Interviewer: A phenylalanine sits on a loop between two helical stretches of our target, a putative polyhydroxyalkanoic acid system protein from Nannocystis. The binder is a nanobody, numbered sequentially along its chain.

The target sequence is: MAQIDIRRANPLGKAAARERTEALARRLEAKFDIRWQWRGDDLAFNAPQGPARGTTGTISVDDAHVRVQVTLPLLLRAFRGRVEDRVNDELNKLLA

The starting nanobody is: QVQLQESGGGLVQSGGSLRLSCAASRNILSINWIGWYRQAPGNQRELVASITSLGGIEYVDSVKGRFTISRDIAENTVYLQMNSLNPEDTAVYYCKGLVLDRRNWDVYWGKGTQVTVSS

Computed backbone of the complex, before any changes:
């Protein structure tokens, strides 16, 4: 089960939220070497290498909600609170 | 707040070796993750090797068996020993540090050092 599971109302609509979600994914790729791909309206991501190695997750987008689920590897679980705070910050930016 | 300085690049013949150094302006145990990246002209930077403050080491497949990352904590320096070099290893090599605190992940980059491998 994901240790981080945050769901927010989507005032932007699916198309706009999808575009911003992809922009977020590209920033995470640059910073943490995250790989990502769309699977329908779910952006799946993982970190096979780099500072976030072993992290996986999904950003699910529809007209009503955006949901972020993150699974941290055992070695990064001590940082769960910091990761959760950052996810909230990124969702605030994404949906502003 | 953190400065990283690469050195040790240069021109070397194919099959040769070089050792790169990444000197940090502070105790490297306070830098949670240090990685070597490289960028050839026209390409994106790519991760090559990394080491965590706890000593965990990773390599990308293309350099396994040829490159070795190590560190000297007393000198606040991380090394990349590059053996069996070939022209495809030609790139600017960068050191990247990641410092994790309560709310921020701060990224620091060195200026880079050129490695050129001739045939």
């Amino acid at each position: 089960m994901a240790q981080i599971d945050i769901r927010r109302a989507n005032p932007l609509g699916k198309a706009a939220a999808r575009e911003r979600t992809e922009a977020l994914a590209r920033r995470l790729e640059a910073k943490f070497d995250i790989r990502w791909q769309w699977r329908g309206d779910d952006l799946a991501f993982n970190a096979p290498q780099g500072p976030a190695r072993g992290t996986t997750g999904t950003i699910s987008v529809d007209d009503a909600h955006v949901r972020v689920q993150v699974t941290l590897p055992l070695l990064l679980r001590a940082f769960r609170g910091r990761v959760e705070d950052r996810v909230n910050d990124e969702l605030n930016k994404l949906l502003a | 707040q953190v400065q990283l300085q690469e050195s040790g690049g240069g021109l070397v013949q194919s099959g040769g070796s070089l050792r790169l150094s990444c000197a940090a302006s502070r105790n490297i145990l306070s830098i949670n993750w240090i990685g070597w990246y490289r960028q050839a002209p026209g390409n994106q930077r790519e991760l090559v090797a990394s080491i965590t403050s706890l000593g965990g080491i990773e390599y990308v497949d293309s350099v396994k068996g040829r490159f070795t990352i190590s560190r000297d904590i007393a000198e606040n320096t991380v090394y990349l020993q590059m053996n069996s070099l070939n022209p495809e290893d030609t790139a600017v090599y960068y050191c990247k540090g990641l410092v994790l605190d309560r709310r921020n992940w701060d990224v620091y980059w060195g200026k880079g050092t050129q490695v050129t491998v001739s045939s």

How should we read the trials?

Designer: Structures and outcomes alike are computed, with each predicted interface scored and nothing measured. Every trial is compared with the parent, the best design so far. Substitutions are always in the nanobody.

Interviewer: What does K96R do, at the base of the CDR3 loop?

Designer: It is about level with the parent by the score, so K96 stays. The substitution keeps the positive charge, and neither version has a reliable predicted pose from which to read contacts.

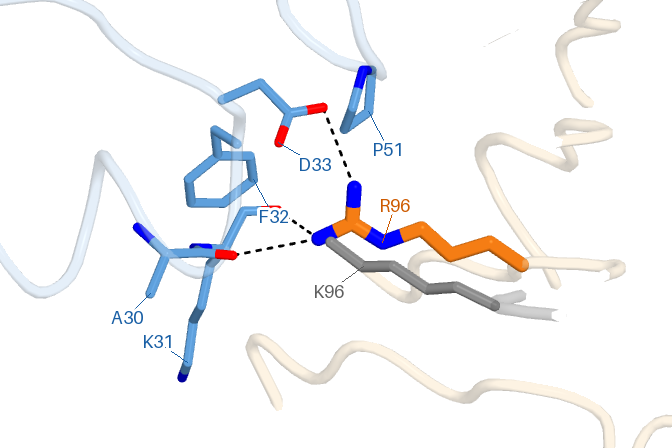
K96R near target K31, F32 and D33, with the old side chain in gray, the new in orange and target residues in blue. Each close-up shows one of several predicted models, with close polar atoms joined by dashes; some don't hold up in repeat predictions, and the text doesn't count them.

Interviewer: And W105F, further along CDR3?

Designer: That is far superior by the score and becomes the parent. A credible pose now appears, with F105 lying against target F32, R82, V83 and R86 and making a backbone hydrogen bond to R86. Arginines have long hydrocarbon stems, so this patch can welcome a nonpolar ring. I infer that phenylalanine fits where tryptophan is too bulky.

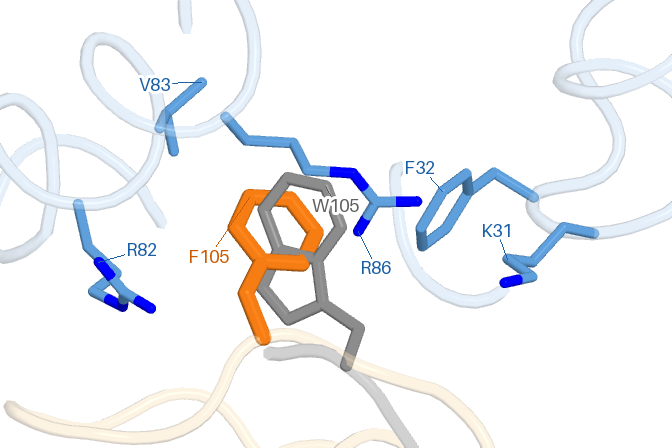
W105F with target F32, R82, V83 and R86.

Interviewer: What about T52S with E58Y, both in CDR2?

Designer: By the score, the pair is far inferior. Binder T52 has no consistent contact, and serine only grazes target L75. Binder E58 forms a salt bridge with target R53; tyrosine rests against R53 and Q49 and hydrogen-bonds to Q49, but cannot pair charges. That loss may outweigh the additions, though the two substitutions are not separated.

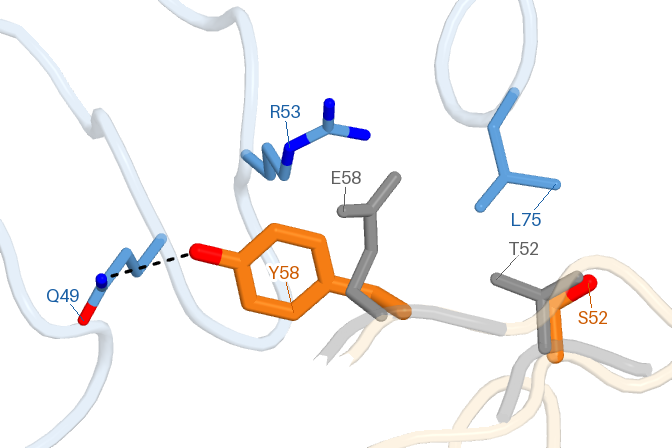
T52S and E58Y with target Q49, R53 and L75.

Interviewer: How do L100F and D106E fare in CDR3?

Designer: They come out far inferior by the score. In the parent, L100 lies against target F79 and R82, and D106 forms a salt bridge with target K31. With a bulkier ring and a longer acid, the pose becomes uncertain. Either substitution could be responsible.

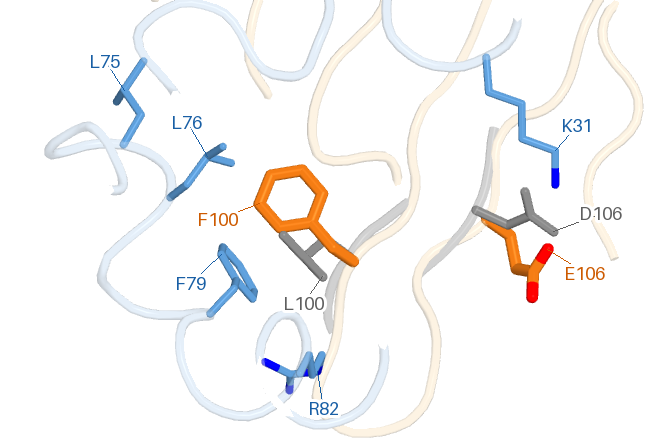
L100F and D106E with target K31, F79 and R82.

Interviewer: Suppose the ring at 105 changes, with F105H?

Designer: The score rates it far inferior. Phenylalanine's contacts with target F32, R82, V83 and R86 give way to no dependable pose at all. Histidine is smaller and more polar, which suggests that this patch needs a hydrophobic surface as well as a ring.

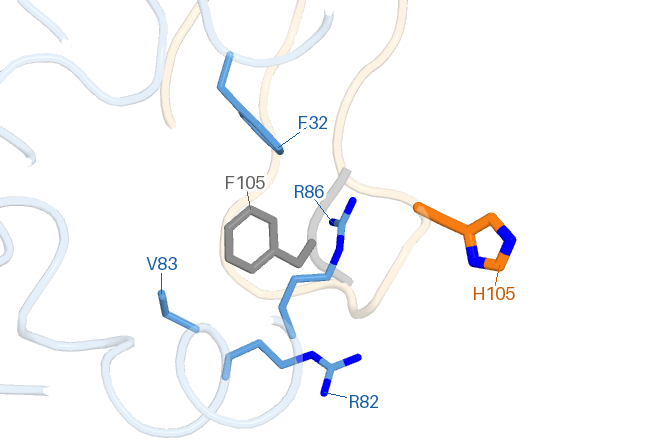
F105H laid onto the earlier design's pose, with target F32, R82, V83 and R86.

Interviewer: What happens with L98F and L100I in CDR3?

Designer: Together they are superior by the score, and both carry forward. Binder L98 touches target P51, while phenylalanine reaches F32 as well. I100 keeps leucine's contacts with target F79 and R82, and binder D101 gains a backbone hydrogen bond to R82. A ring between a proline and another aromatic is plausible chemistry, but the credit belongs to the pair.

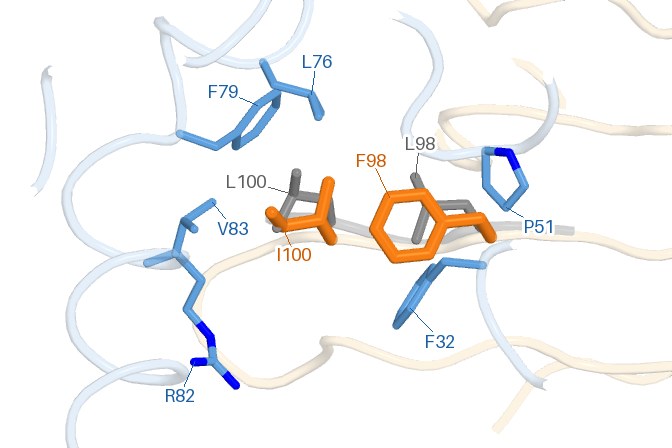
L98F and L100I with target F32, P51, F79 and R82.

Interviewer: And R102S, in the same loop?

Designer: It is essentially tied by the score, and the parent stays. Arginine and serine both just brush target R82, so this side chain probably contributes little to the interface.

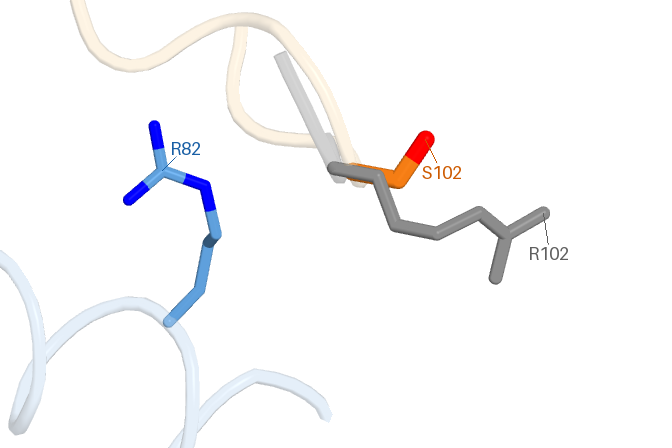
R102S with target R82.

Interviewer: What comes of F105W with D106Y?

Designer: A design far inferior by the score. The parent has F105 on its helical patch and D106 paired with target K31, whereas the variant has no trustworthy pose. That agrees with the earlier tryptophan result, although removing the acid may also matter.

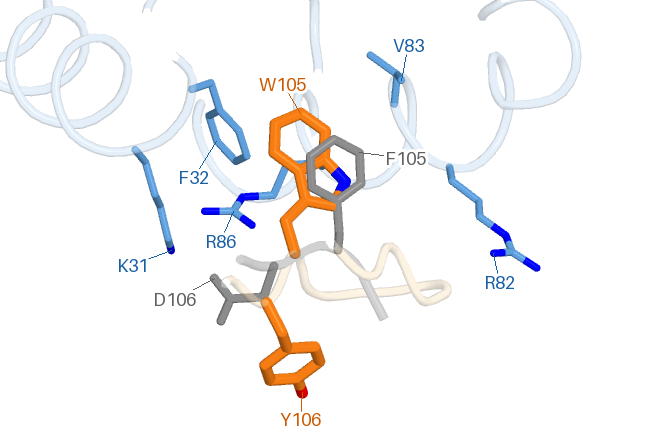
F105W and D106Y with target K31, F32, R82, V83 and R86.

Interviewer: How about W33V, in CDR1?

Designer: Valine is far inferior by the score. Binder W33 covers target G50 and P51 and hydrogen-bonds to the G50 backbone; valine keeps only P51. The pose shifts, adding contacts with target F79 but separating framework residues Y37 and L47 from target D33 and Q49, respectively. Tryptophan's broad ring and hydrogen-bond donor seem to hold the nanobody in register on this loop.

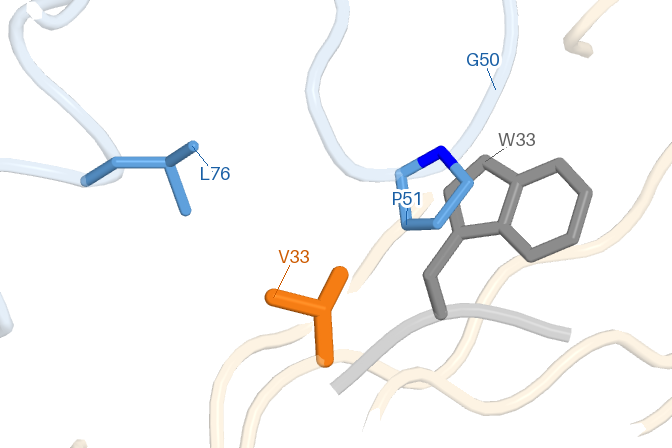
W33V with target G50, P51 and L76.

Interviewer: What about F98W and N104I in CDR3?

Designer: The score places them far inferior to the parent. Tryptophan keeps phenylalanine's contacts with target F32 and P51 and adds A52 and L76, while position 104 loses its faint touch on target R82. The pose moves, breaking the hydrogen bonds from binder W33 to target G50 and binder Y37 to target D33. The larger ring may displace the nanobody, though it is not tested alone.

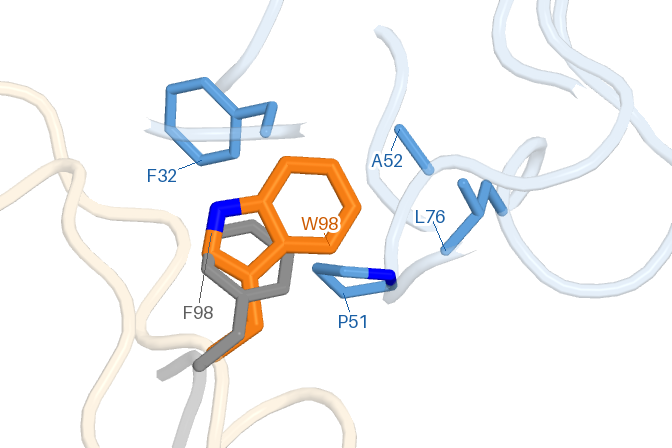
F98W with target F32, P51, A52 and L76.

Interviewer: What does N32I do in CDR1?

Designer: It is superior by the score and gives a new parent. Asparagine hardly reaches target F79, the loop phenylalanine you mentioned, but isoleucine settles against it. A branched hydrocarbon probably suits that ring better than a polar amide does. Binder N104 also gains a backbone hydrogen bond to target R82, while F105 loses contact with target F32.

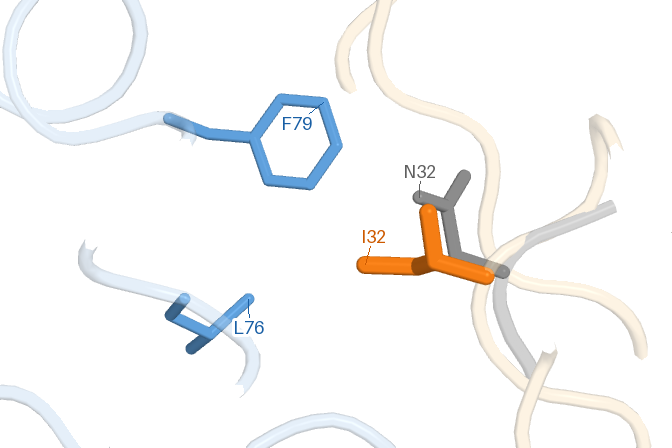
N32I with target L76 and F79.

Interviewer: And D101E, which lengthens an acid in CDR3?

Designer: Far inferior by the score. Aspartate's backbone hydrogen bond to target R82 dwindles to a glancing contact. Binder I100 also leaves R82, N104 loses its bond there, and F105 trades its backbone bond to target R86 for one to K31. The charge is unchanged, so I suspect the shorter side chain supports the loop's shape.

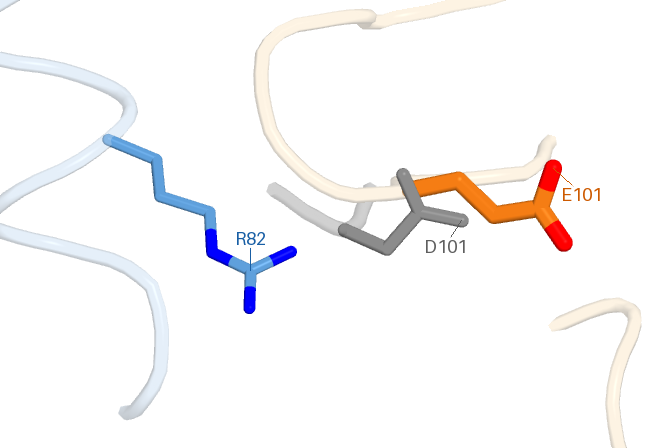
D101E with target R82.

Interviewer: How do I32K and D106L compare?

Designer: By the score they are far inferior. Lysine still lies against target F79, as isoleucine does, but leucine gives up the salt bridge to target K31 and finds no stable partner. Binder R103 gains a salt bridge with target D89, while I100 and N104 lose contacts with R82. The missing acid and the new charge beside F79 are both possible causes.

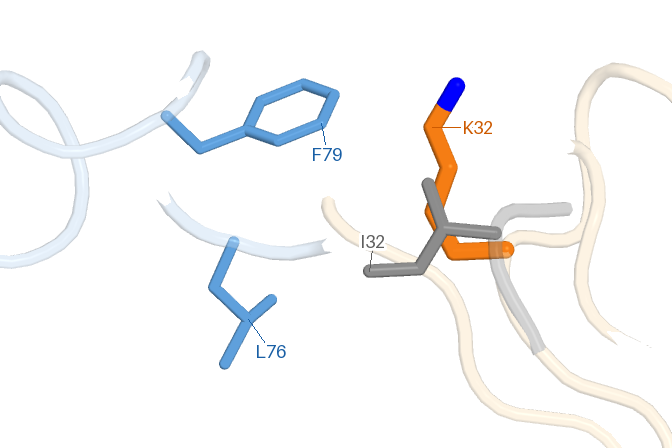
I32K with target L76 and F79.

Interviewer: What about R103Y with F105G in CDR3?

Designer: That variant also scores as far inferior. Position 103 loses its marginal contact with target R82. Glycine has no side chain to cover R82, V83 and R86, and merely skims target K31. Binder D106 now pairs with R86, but D101 and N104 lose their backbone bonds to R82. Removing the ring is the likelier cause, given the other variants at 105.

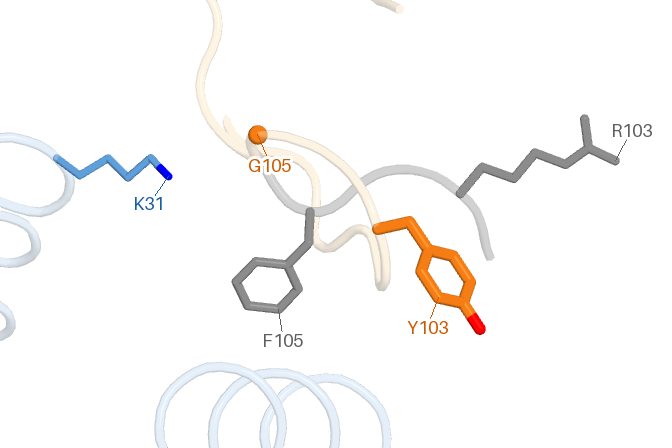
R103Y and F105G near target K31, with the old binder laid onto the new pose.

Interviewer: And E58P in CDR2 with V107Y in CDR3?

Designer: The result is far inferior by the score. Proline replaces the salt bridge to target R53 with a slight touch. Valine sits against target K31 and F32, whereas tyrosine contacts F32 and P51. Binder W33 and Y37 lose their hydrogen bonds too. Lost charge, a constrained backbone or added bulk could each contribute.

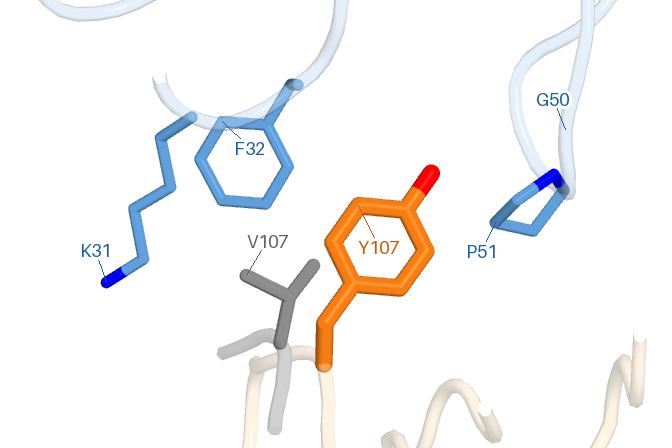
V107Y with target K31, F32, G50 and P51.

Interviewer: What happens with W33I and I100L?

Designer: They prove far inferior by the score. Isoleucine at 33 touches target P51 and L76 but loses tryptophan's hold on G50. Residue 100 moves from target F79 and R82 to R82, V83 and R86 as the pose shifts, and binder Y37 and L47 again lose their original partners. The resemblance to W33V points toward position 33, especially since earlier parents tolerate L100.

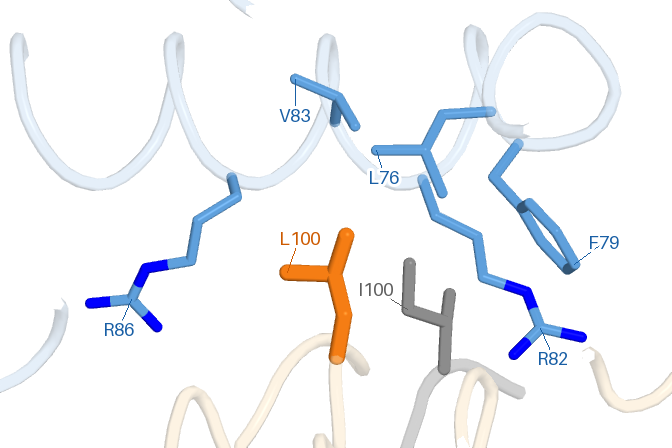
I100L with target L76, F79, R82, V83 and R86.

Interviewer: What does E58N do alone?

Designer: Asparagine is far inferior by the score. It still contacts target R53, but glutamate's salt bridge is gone. Every replacement tried here removes the negative charge, and this isolated substitution is the best evidence that the charge pairing matters.

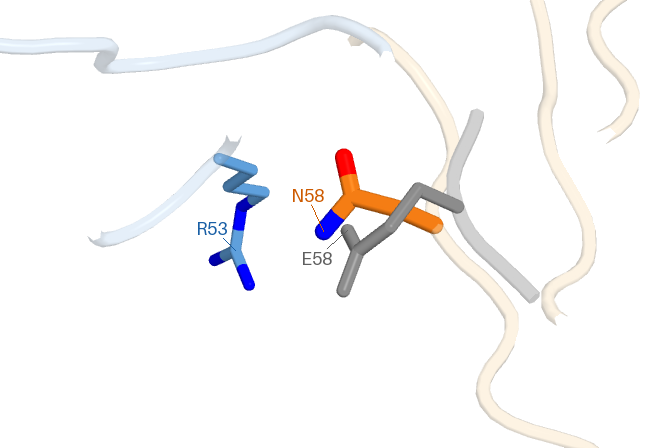
E58N with target R53.

Interviewer: Which design is best overall?

Designer: The one carrying N32I, L98F, L100I and W105F. It is far superior to the start by the score and has a confident predicted interface, though whether it really binds is unknown.

Its sequence is: QVQLQESGGGLVQSGGSLRLSCAASRNILSIIWIGWYRQAPGNQRELVASITSLGGIEYVDSVKGRFTISRDIAENTVYLQMNSLNPEDTAVYYCKGFVIDRRNFDVYWGKGTQVTVSS

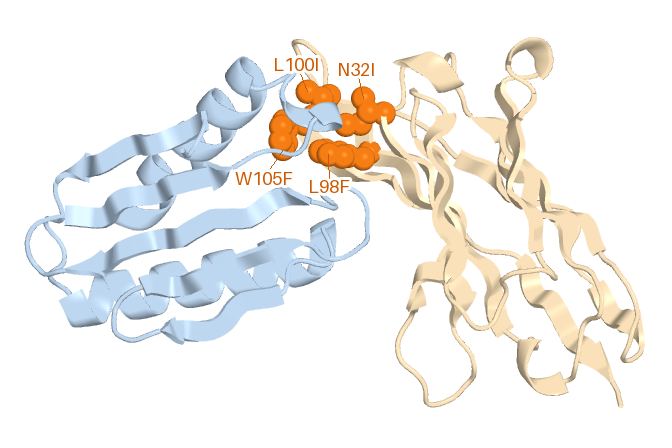
The whole final complex, with the target in pale blue, the binder in pale orange and side chains that differ from the start as orange spheres.

Interviewer: So what does this target want from a binder?

Designer: The predictions favor well-fitted hydrophobic side chains: phenylalanine at binder 105 against target R82, V83 and R86, and isoleucine at 32 against F79. They also favor, as a pair, phenylalanine at 98 on target F32 and P51 and isoleucine at 100 on F79 and R82.

Polar contacts appear to set the orientation. The predictions support keeping binder W33 bonded to the target G50 backbone, E58 paired with target R53, and the short D101 beside R82. The best model also has binder Y37 bonded to target D33 and D106 paired with target K31, though neither is tested alone.

They disfavor tryptophan or histidine at 105, small aliphatic residues at 33, a neutral residue at 58 and a longer acid at 101. Extra bulk at 98, 100 or 107 is suspect, but only on evidence from paired substitutions. For predicted binding, new contacts seldom make up for disturbing the existing hydrogen bonds and salt bridges.